User: The target is a bacterial ATP-dependent zinc protease, or possibly one domain of it.

Target sequence: MGKGESVRPTVGWREWVSLPDIGIDRIKGKIDTGARTSALHAVDLHQYFDEGVLRIRFRVYPVQRDSTSHLTCDAEVIDERSVKISAGVAEVRPVIRTNLCLGASCWPIDLTLTDRASMGFRLLLGRRALQRRVLVDPSRSFLSLDPTS

Starting minibinder: NQEEREIAQIFELLRLIREAQKARGEEKREKIRDILAIIEALKFKYEEYRKILEQMQRYLERLLQ

The predicted pose of the binder on its target:
Amino acid sequence: MGKGESVRPTVGWREWVSLPDIGIDRIKGKIDTGARTSALHAVDLHQYFDEGVLRIRFRVYPVQRDSTSHLTCDAEVIDERSVKISAGVAEVRPVIRTNLCLGASCWPIDLTLTDRASMGFRLLLGRRALQRRVLVDPSRSFLSLDPTS
Amino acid sequence: NQEEREIAQIFELLRLIREAQKARGEEKREKIRDILAIIEALKFKYEEYRKILEQMQRYLERLLQ
Repeated sequence: MGKGESVRPTVGWREWVSLPDIGIDRIKGKIDTGARTSALHAVDLHQYFDEGVLRIRFRVYPVQRDSTSHLTCDAEVIDERSVKISAGVAEVRPVIRTNLCLGASCWPIDLTLTDRASMGFRLLLGRRALQRRVLVDPSRSFLSLDPTS
Repeated sequence: NQEEREIAQIFELLRLIREAQKARGEEKREKIRDILAIIEALKFKYEEYRKILEQMQRYLERLLQ
């Protein structure tokens, strides 16, 4: 065991997390080491400029298979990125910065918003969100405390 | 590419607006007028962002009143 920086909690390939700044108290996240940037599946995306700030309003269904429970969220847009989704086709995705709470720790992450669903997960956590924060055990799930328990 | 250039310009405008918000008096008003001139030049050129640019314009015009 090295000093300080080498002691990182182990998480499974999927975890329950929270995104408290946008009001999401519990959401299932996939640890996606194949992606650099994190993504949140959101619908009804509407960008607007208000009182000097570019903002986005959107809806999230944090419970899988439950189309009746949704959250309306609002956040500052800090960037937009053109993301290649297939050969010759790109999608512009807004980026927000928001706190992720995973286990005992919370820290800011950048999160792209997309209405393109990923199978079984609203939230994909990429390398930039997780680098130097966690070790991933691909054979395990839900090692961290559930944020609502 | 053109889409990336448009994005970069929109976020440059946001940066300029934040700097104008920090300024006071005539310096603030001069910065706002400069931003409004940029917006007028761009809003018919950047169709995907025209609505956002118009919202920026209305906000900045309100600050000059």

Expert: All structures and binding effects here are predictions from computer models of the interface, not measurements.

User: What does Phe11→Val do in the binder's first helix?

Expert: Predicted affinity falls. The phenylalanine ring lies against target Leu54, Val77, Ile78, Asp79 and Glu80, whereas the smaller valine reaches only Glu80. Binder Gln21 gains a hydrogen bond to the target's Gly52 backbone, but binder Tyr49 loses one to target Glu80. The reduced packing probably hurts here, and the starting design remains the baseline.

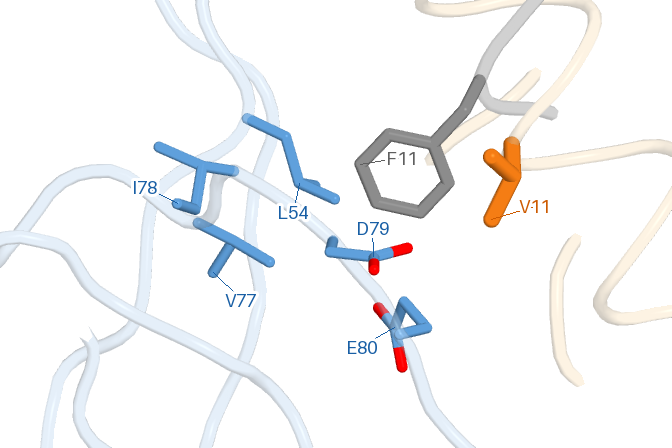
Phe11→Val beside target Leu54 and Val77 through Glu80, with the old side chain gray, the new one orange and target residues blue. Each close-up shows one of several predicted models, with close polar atoms joined by dashes; the discussion ignores those that don't recur across predictions.

User: And Gln2→Arg, near the start of that helix?

Expert: Predicted affinity is essentially unchanged. Neither side chain keeps a steady contact with the target, so the added charge has no evident partner. Gln2 stays.

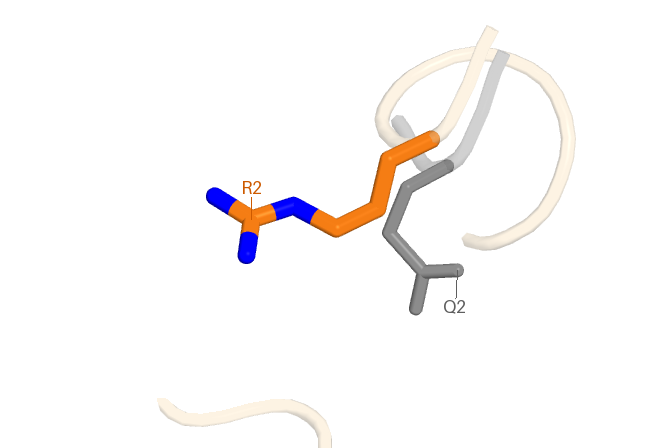
Gln2→Arg, with no target residue close enough to draw.

User: What about Tyr59→Glu in the third helix?

Expert: This candidate is strongly disfavored by the calculation. Tyrosine rests on target Phe49, Glu51 and Gly52. Glutamate still touches Phe49 and hydrogen-bonds to the Glu51 backbone, but it brings a negative charge close to target Asp50, and binder Arg62 loses its salt bridge to Glu51. Both repulsion and the missing ring may contribute.

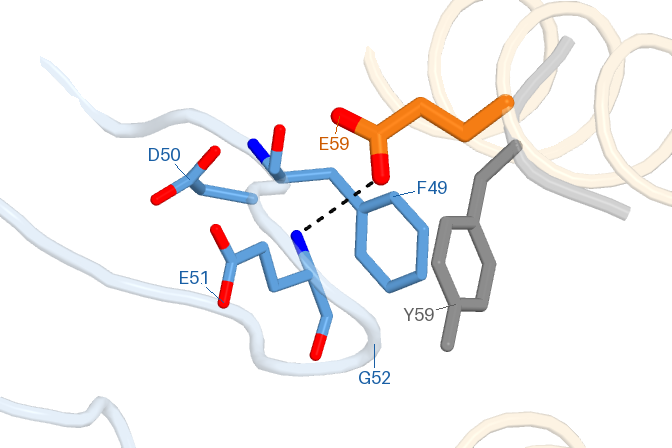
Tyr59→Glu beside target Phe49, Asp50, Glu51 and Gly52.

User: How does Tyr59→Thr compare with the baseline?

Expert: It is predicted to bind much worse, and its placement on the target is uncertain. Threonine is uncharged, so repulsion cannot account for both results. Losing the broad aromatic surface is a likelier common cause. Tyr59 stays.

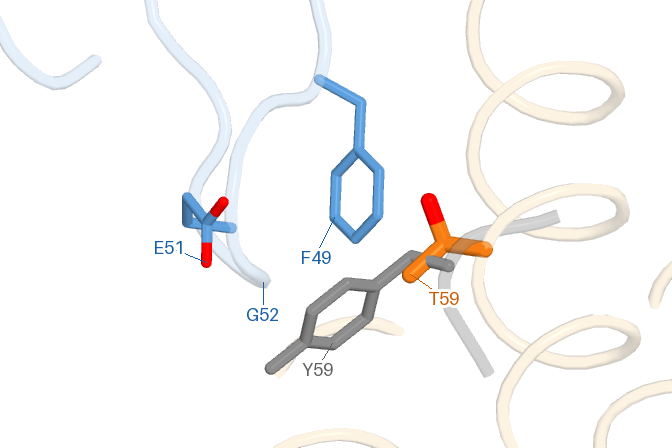
Tyr59→Thr with target Phe49, Glu51 and Gly52.

User: What happens with Ile52→Val, also in the third helix?

Expert: Predicted affinity drops. Isoleucine fits against target Gln47, Tyr48 and Leu54, while valine, one carbon smaller, only grazes these and Phe49. Binder Glu4 gains a hydrogen bond to target Ser82, but the one from binder Tyr49 to target Glu80 disappears. Isoleucine's extra reach seems useful, and it is retained.

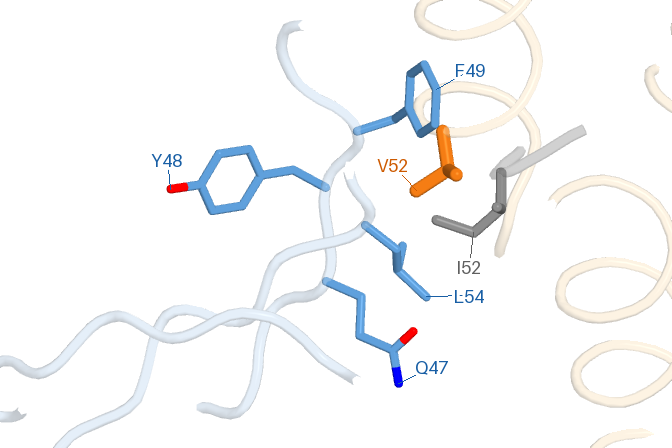
Ile52→Val among target Gln47, Tyr48, Phe49 and Leu54.

User: And Phe11→Lys?

Expert: The calculation disfavors it. Lysine forms a salt bridge with target Asp79 and a hydrogen bond to the Glu80 backbone, but gives up the ring's contacts with Leu54, Val77 and Ile78. Binder Tyr49 again loses its hydrogen bond. The new polar contacts apparently do not repay those losses, so the baseline stands.

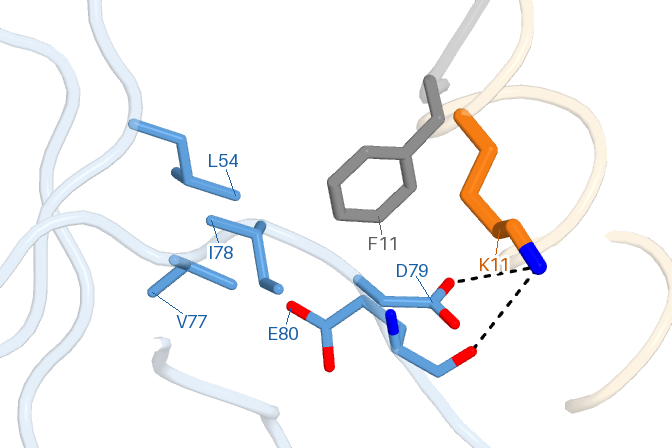
Phe11→Lys beside target Leu54 and Val77 through Glu80.

User: What do Glu4→Ile, Ile7→Ala and Lys43→Leu do together?

Expert: Predicted affinity rises, and this becomes the baseline. Glu4 has no steady contact, whereas Ile4 lays a nonpolar side chain on target Val92. Ala7 keeps isoleucine's contact with Val92 but not with Glu80. Position 43, in the second helix, has no lasting target contact either way.

The gain comes despite losing binder Tyr49's hydrogen bond and binder Ile52's contact with target Tyr48. New hydrophobic packing may help, but no single change can be credited.

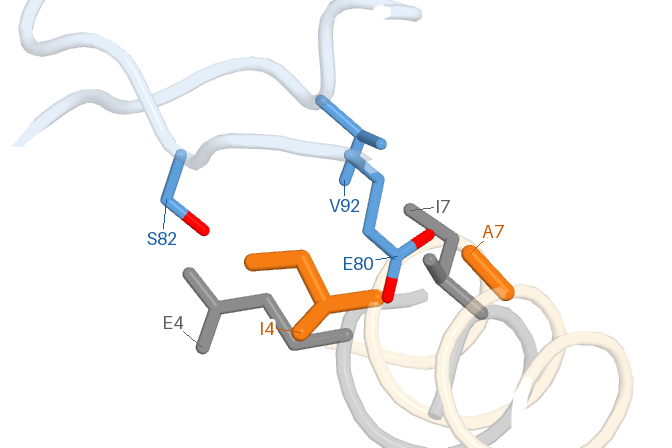
Glu4→Ile and Ile7→Ala near target Glu80, Ser82 and Val92, with the old binder laid onto the new pose.

User: From there, what about Ile4→Trp, Arg18→Gly and Tyr59→Lys?

Expert: Predicted affinity falls sharply, and the model finds no reliable arrangement for the complex. Tryptophan may be too bulky beside target Val92. Arg18 has no steady target contact, but glycine could weaken its helix, and lysine removes the ring from target Phe49. These possibilities cannot be separated, and none of the changes is kept.

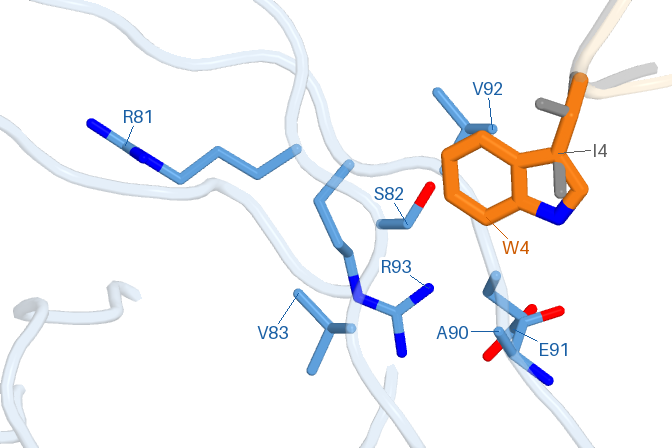
Ile4→Trp near target Arg81 through Val83 and Ala90 through Arg93, with the candidate laid onto the earlier design's pose.

User: What is the effect of Tyr59→Phe?

Expert: It is predicted to bind worse. Phenylalanine lacks only the hydroxyl and touches the same target residues, Phe49, Glu51 and Gly52, so the contacts do not explain the difference. The penalty is milder than with glutamate or threonine on the earlier baseline, which is consistent with the ring mattering. Tyrosine stays.

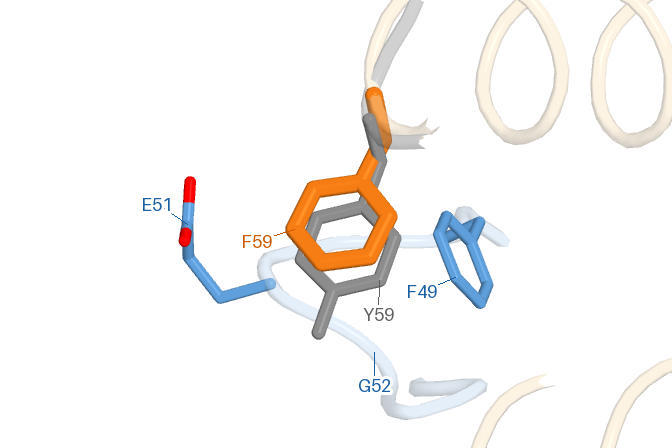
Tyr59→Phe against target Phe49, Glu51 and Gly52.

User: What does Phe11→Val do on the current baseline?

Expert: This time the calculation favors it, and it is carried forward. Valine gives up target Leu54 and Val77 but keeps Asp79 and Glu80. Binder Ala7 now touches Glu80 too, and binder Tyr49 regains its packing and hydrogen bond there.

Alongside Ile4, Ala7 and Leu43, the smaller side chain may let the helix settle differently against this strand. The same change can have opposite effects depending on the rest of the binder.

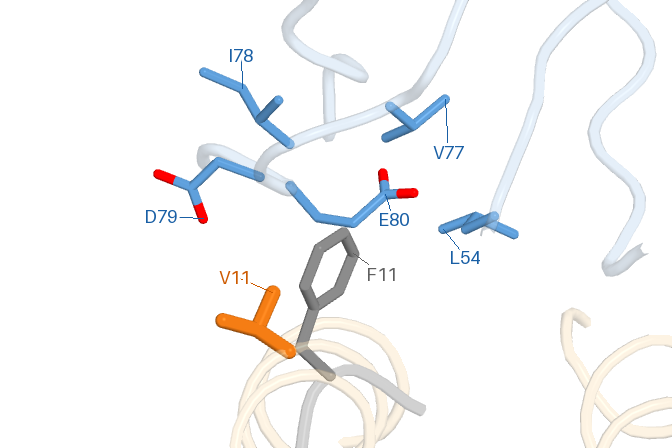
Phe11→Val beside target Leu54 and Val77 through Glu80.

User: And Gln55→Asn in the third helix?

Expert: Predicted affinity drops steeply. Glutamine hydrogen-bonds to the backbone of target Phe49. Asparagine still touches that residue but makes no such bond, probably because its amide sits on a shorter arm. Binder Tyr49 also loses its hold on target Glu80. The baseline keeps Gln55.

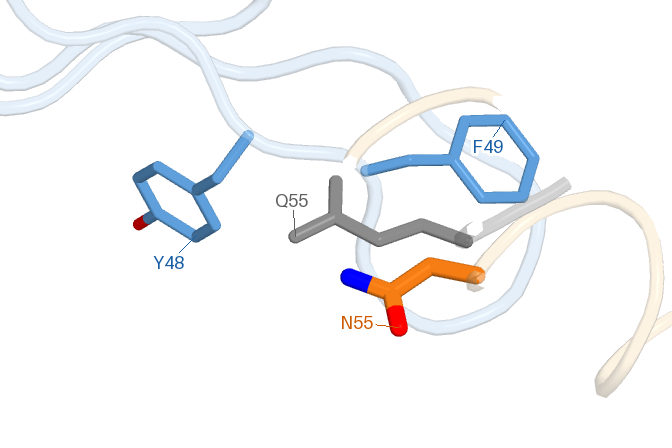
Gln55→Asn beside target Tyr48 and Phe49.

User: How do Glu3→Thr, Val11→Ile and Tyr49→Leu fare as a set?

Expert: They are strongly disfavored by the calculation and are not kept. Thr3 still touches target Val92, and Ile11 still meets target Asp79 and Glu80. In the binder's loop, however, Leu49 loses both the packing and the hydrogen bond that tyrosine makes with Glu80. That is the clearest suspect, though the change is not tested alone.

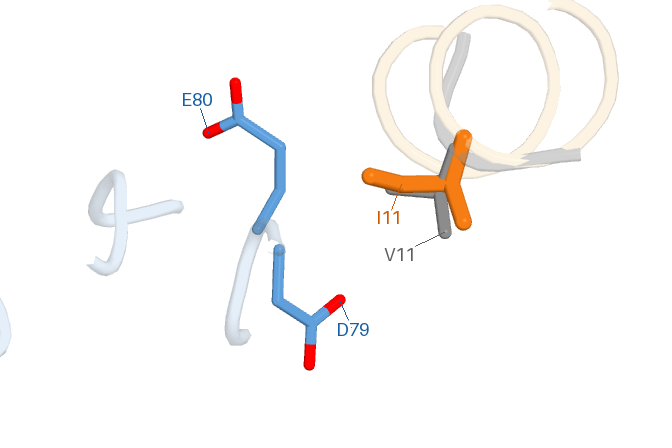
Val11→Ile beside target Asp79 and Glu80.

User: What about Val11→Glu?

Expert: This candidate is predicted to bind far worse, with no dependable placement on the target. Valine sits against target Asp79 and Glu80, so glutamate would plausibly be repelled by both. Val11 stays.

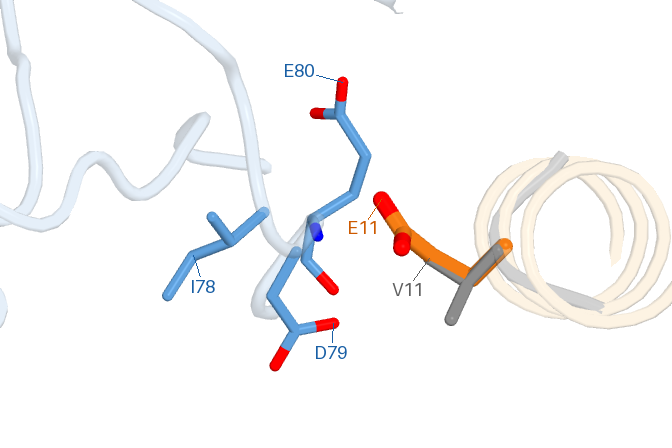
Val11→Glu near target Ile78, Asp79 and Glu80, with the candidate laid onto the earlier design's pose.

User: What does Lys51→Arg do in the third helix?

Expert: It raises predicted affinity and joins the baseline. Lysine has no steady target contact, while arginine hydrogen-bonds to the backbone of target Gln47. Both are positively charged, so the benefit probably comes from arginine's longer reach and broader hydrogen-bonding group.

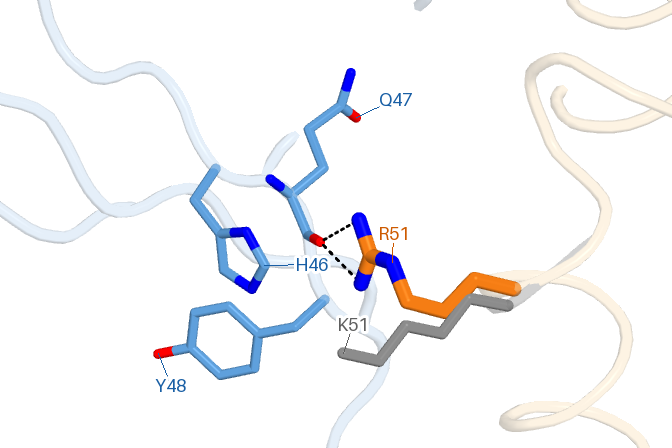
Lys51→Arg near target His46, Gln47 and Tyr48.

User: And Tyr46→Met, in the loop before that helix?

Expert: The calculation strongly disfavors it and cannot place the binder with confidence. Tyr46 has no steady target contact, so the interface offers no explanation. Its ring might support the binder's own fold, though that is only an inference. It is retained.

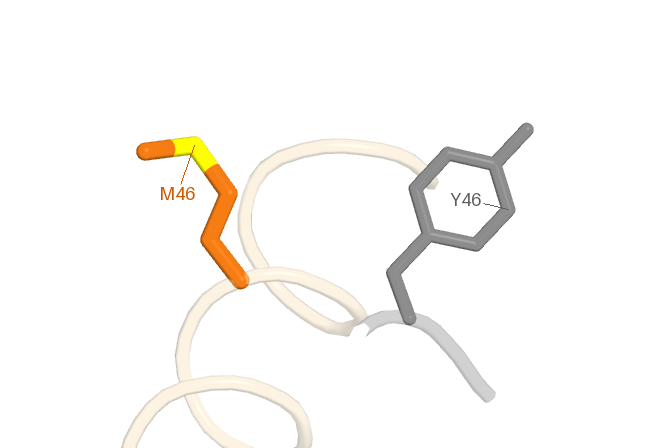
Tyr46→Met, with the candidate laid onto the earlier design's pose and no target residue close enough to draw.

User: What happens with Arg58→Ser in the third helix?

Expert: Predicted affinity stays about level. Neither residue engages the target consistently, which fits the lack of effect. The baseline keeps Arg58.

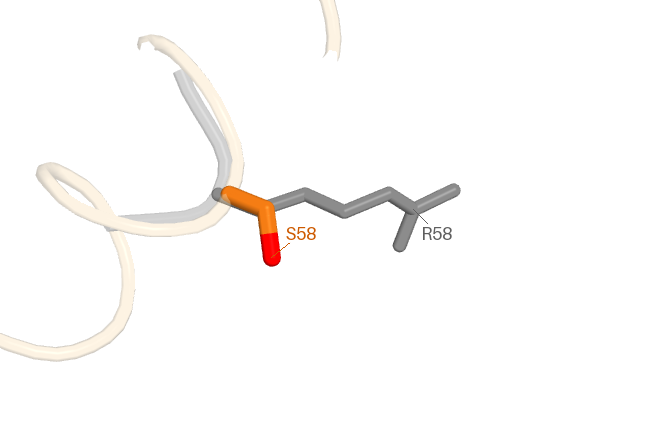
Arg58→Ser, with no target residue close enough to draw.

User: Which design comes out best overall?

Expert: The one carrying Glu4→Ile, Ile7→Ala, Phe11→Val, Lys43→Leu and Lys51→Arg. It is predicted to bind far better than the start, with a confidently modelled interface.

Final sequence: NQEIREAAQIVELLRLIREAQKARGEEKREKIRDILAIIEALLFKYEEYRRILEQMQRYLERLLQ

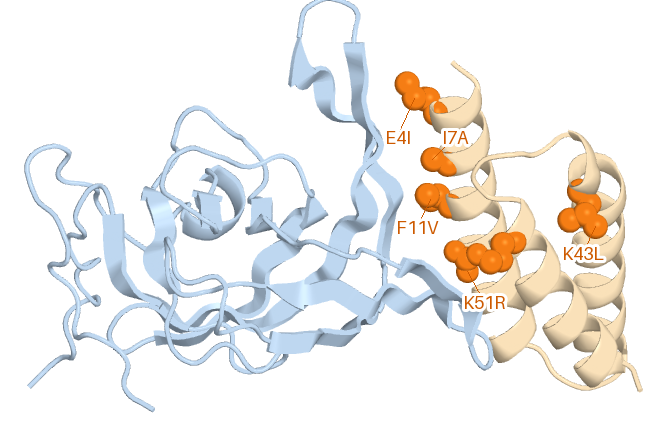
The final complex, with the target pale blue, the binder pale orange and side chains that differ from the start as orange spheres.

User: What does this target want from a binder?

Expert: The predictions favor close packing on two patches, supported by hydrogen bonds. Around target Phe49 and Leu54, binder Leu14, Ile17, Ile52 and Met56 supply nonpolar surface, with tyrosine preferred at 59. Long polar side chains reach the target's backbone: binder Arg51 to Gln47, Gln55 to Phe49, and Gln21 to Gly52. Binder Arg62 pairs with target Glu51.

Along target Asp79, Glu80 and Val92, the favored combination is binder Ile4, Ala7 and Val11, with Tyr49 hydrogen-bonding to Glu80. Valine at 11 is favored only once the changes at 4, 7 and 43 are present.

The predictions argue against acidic side chains at binder positions 11 and 59, shortening Ile52 or Gln55, and replacing Tyr59. They also urge caution at binder Tyr46, where methionine is strongly disfavored even though the tyrosine has no steady target contact.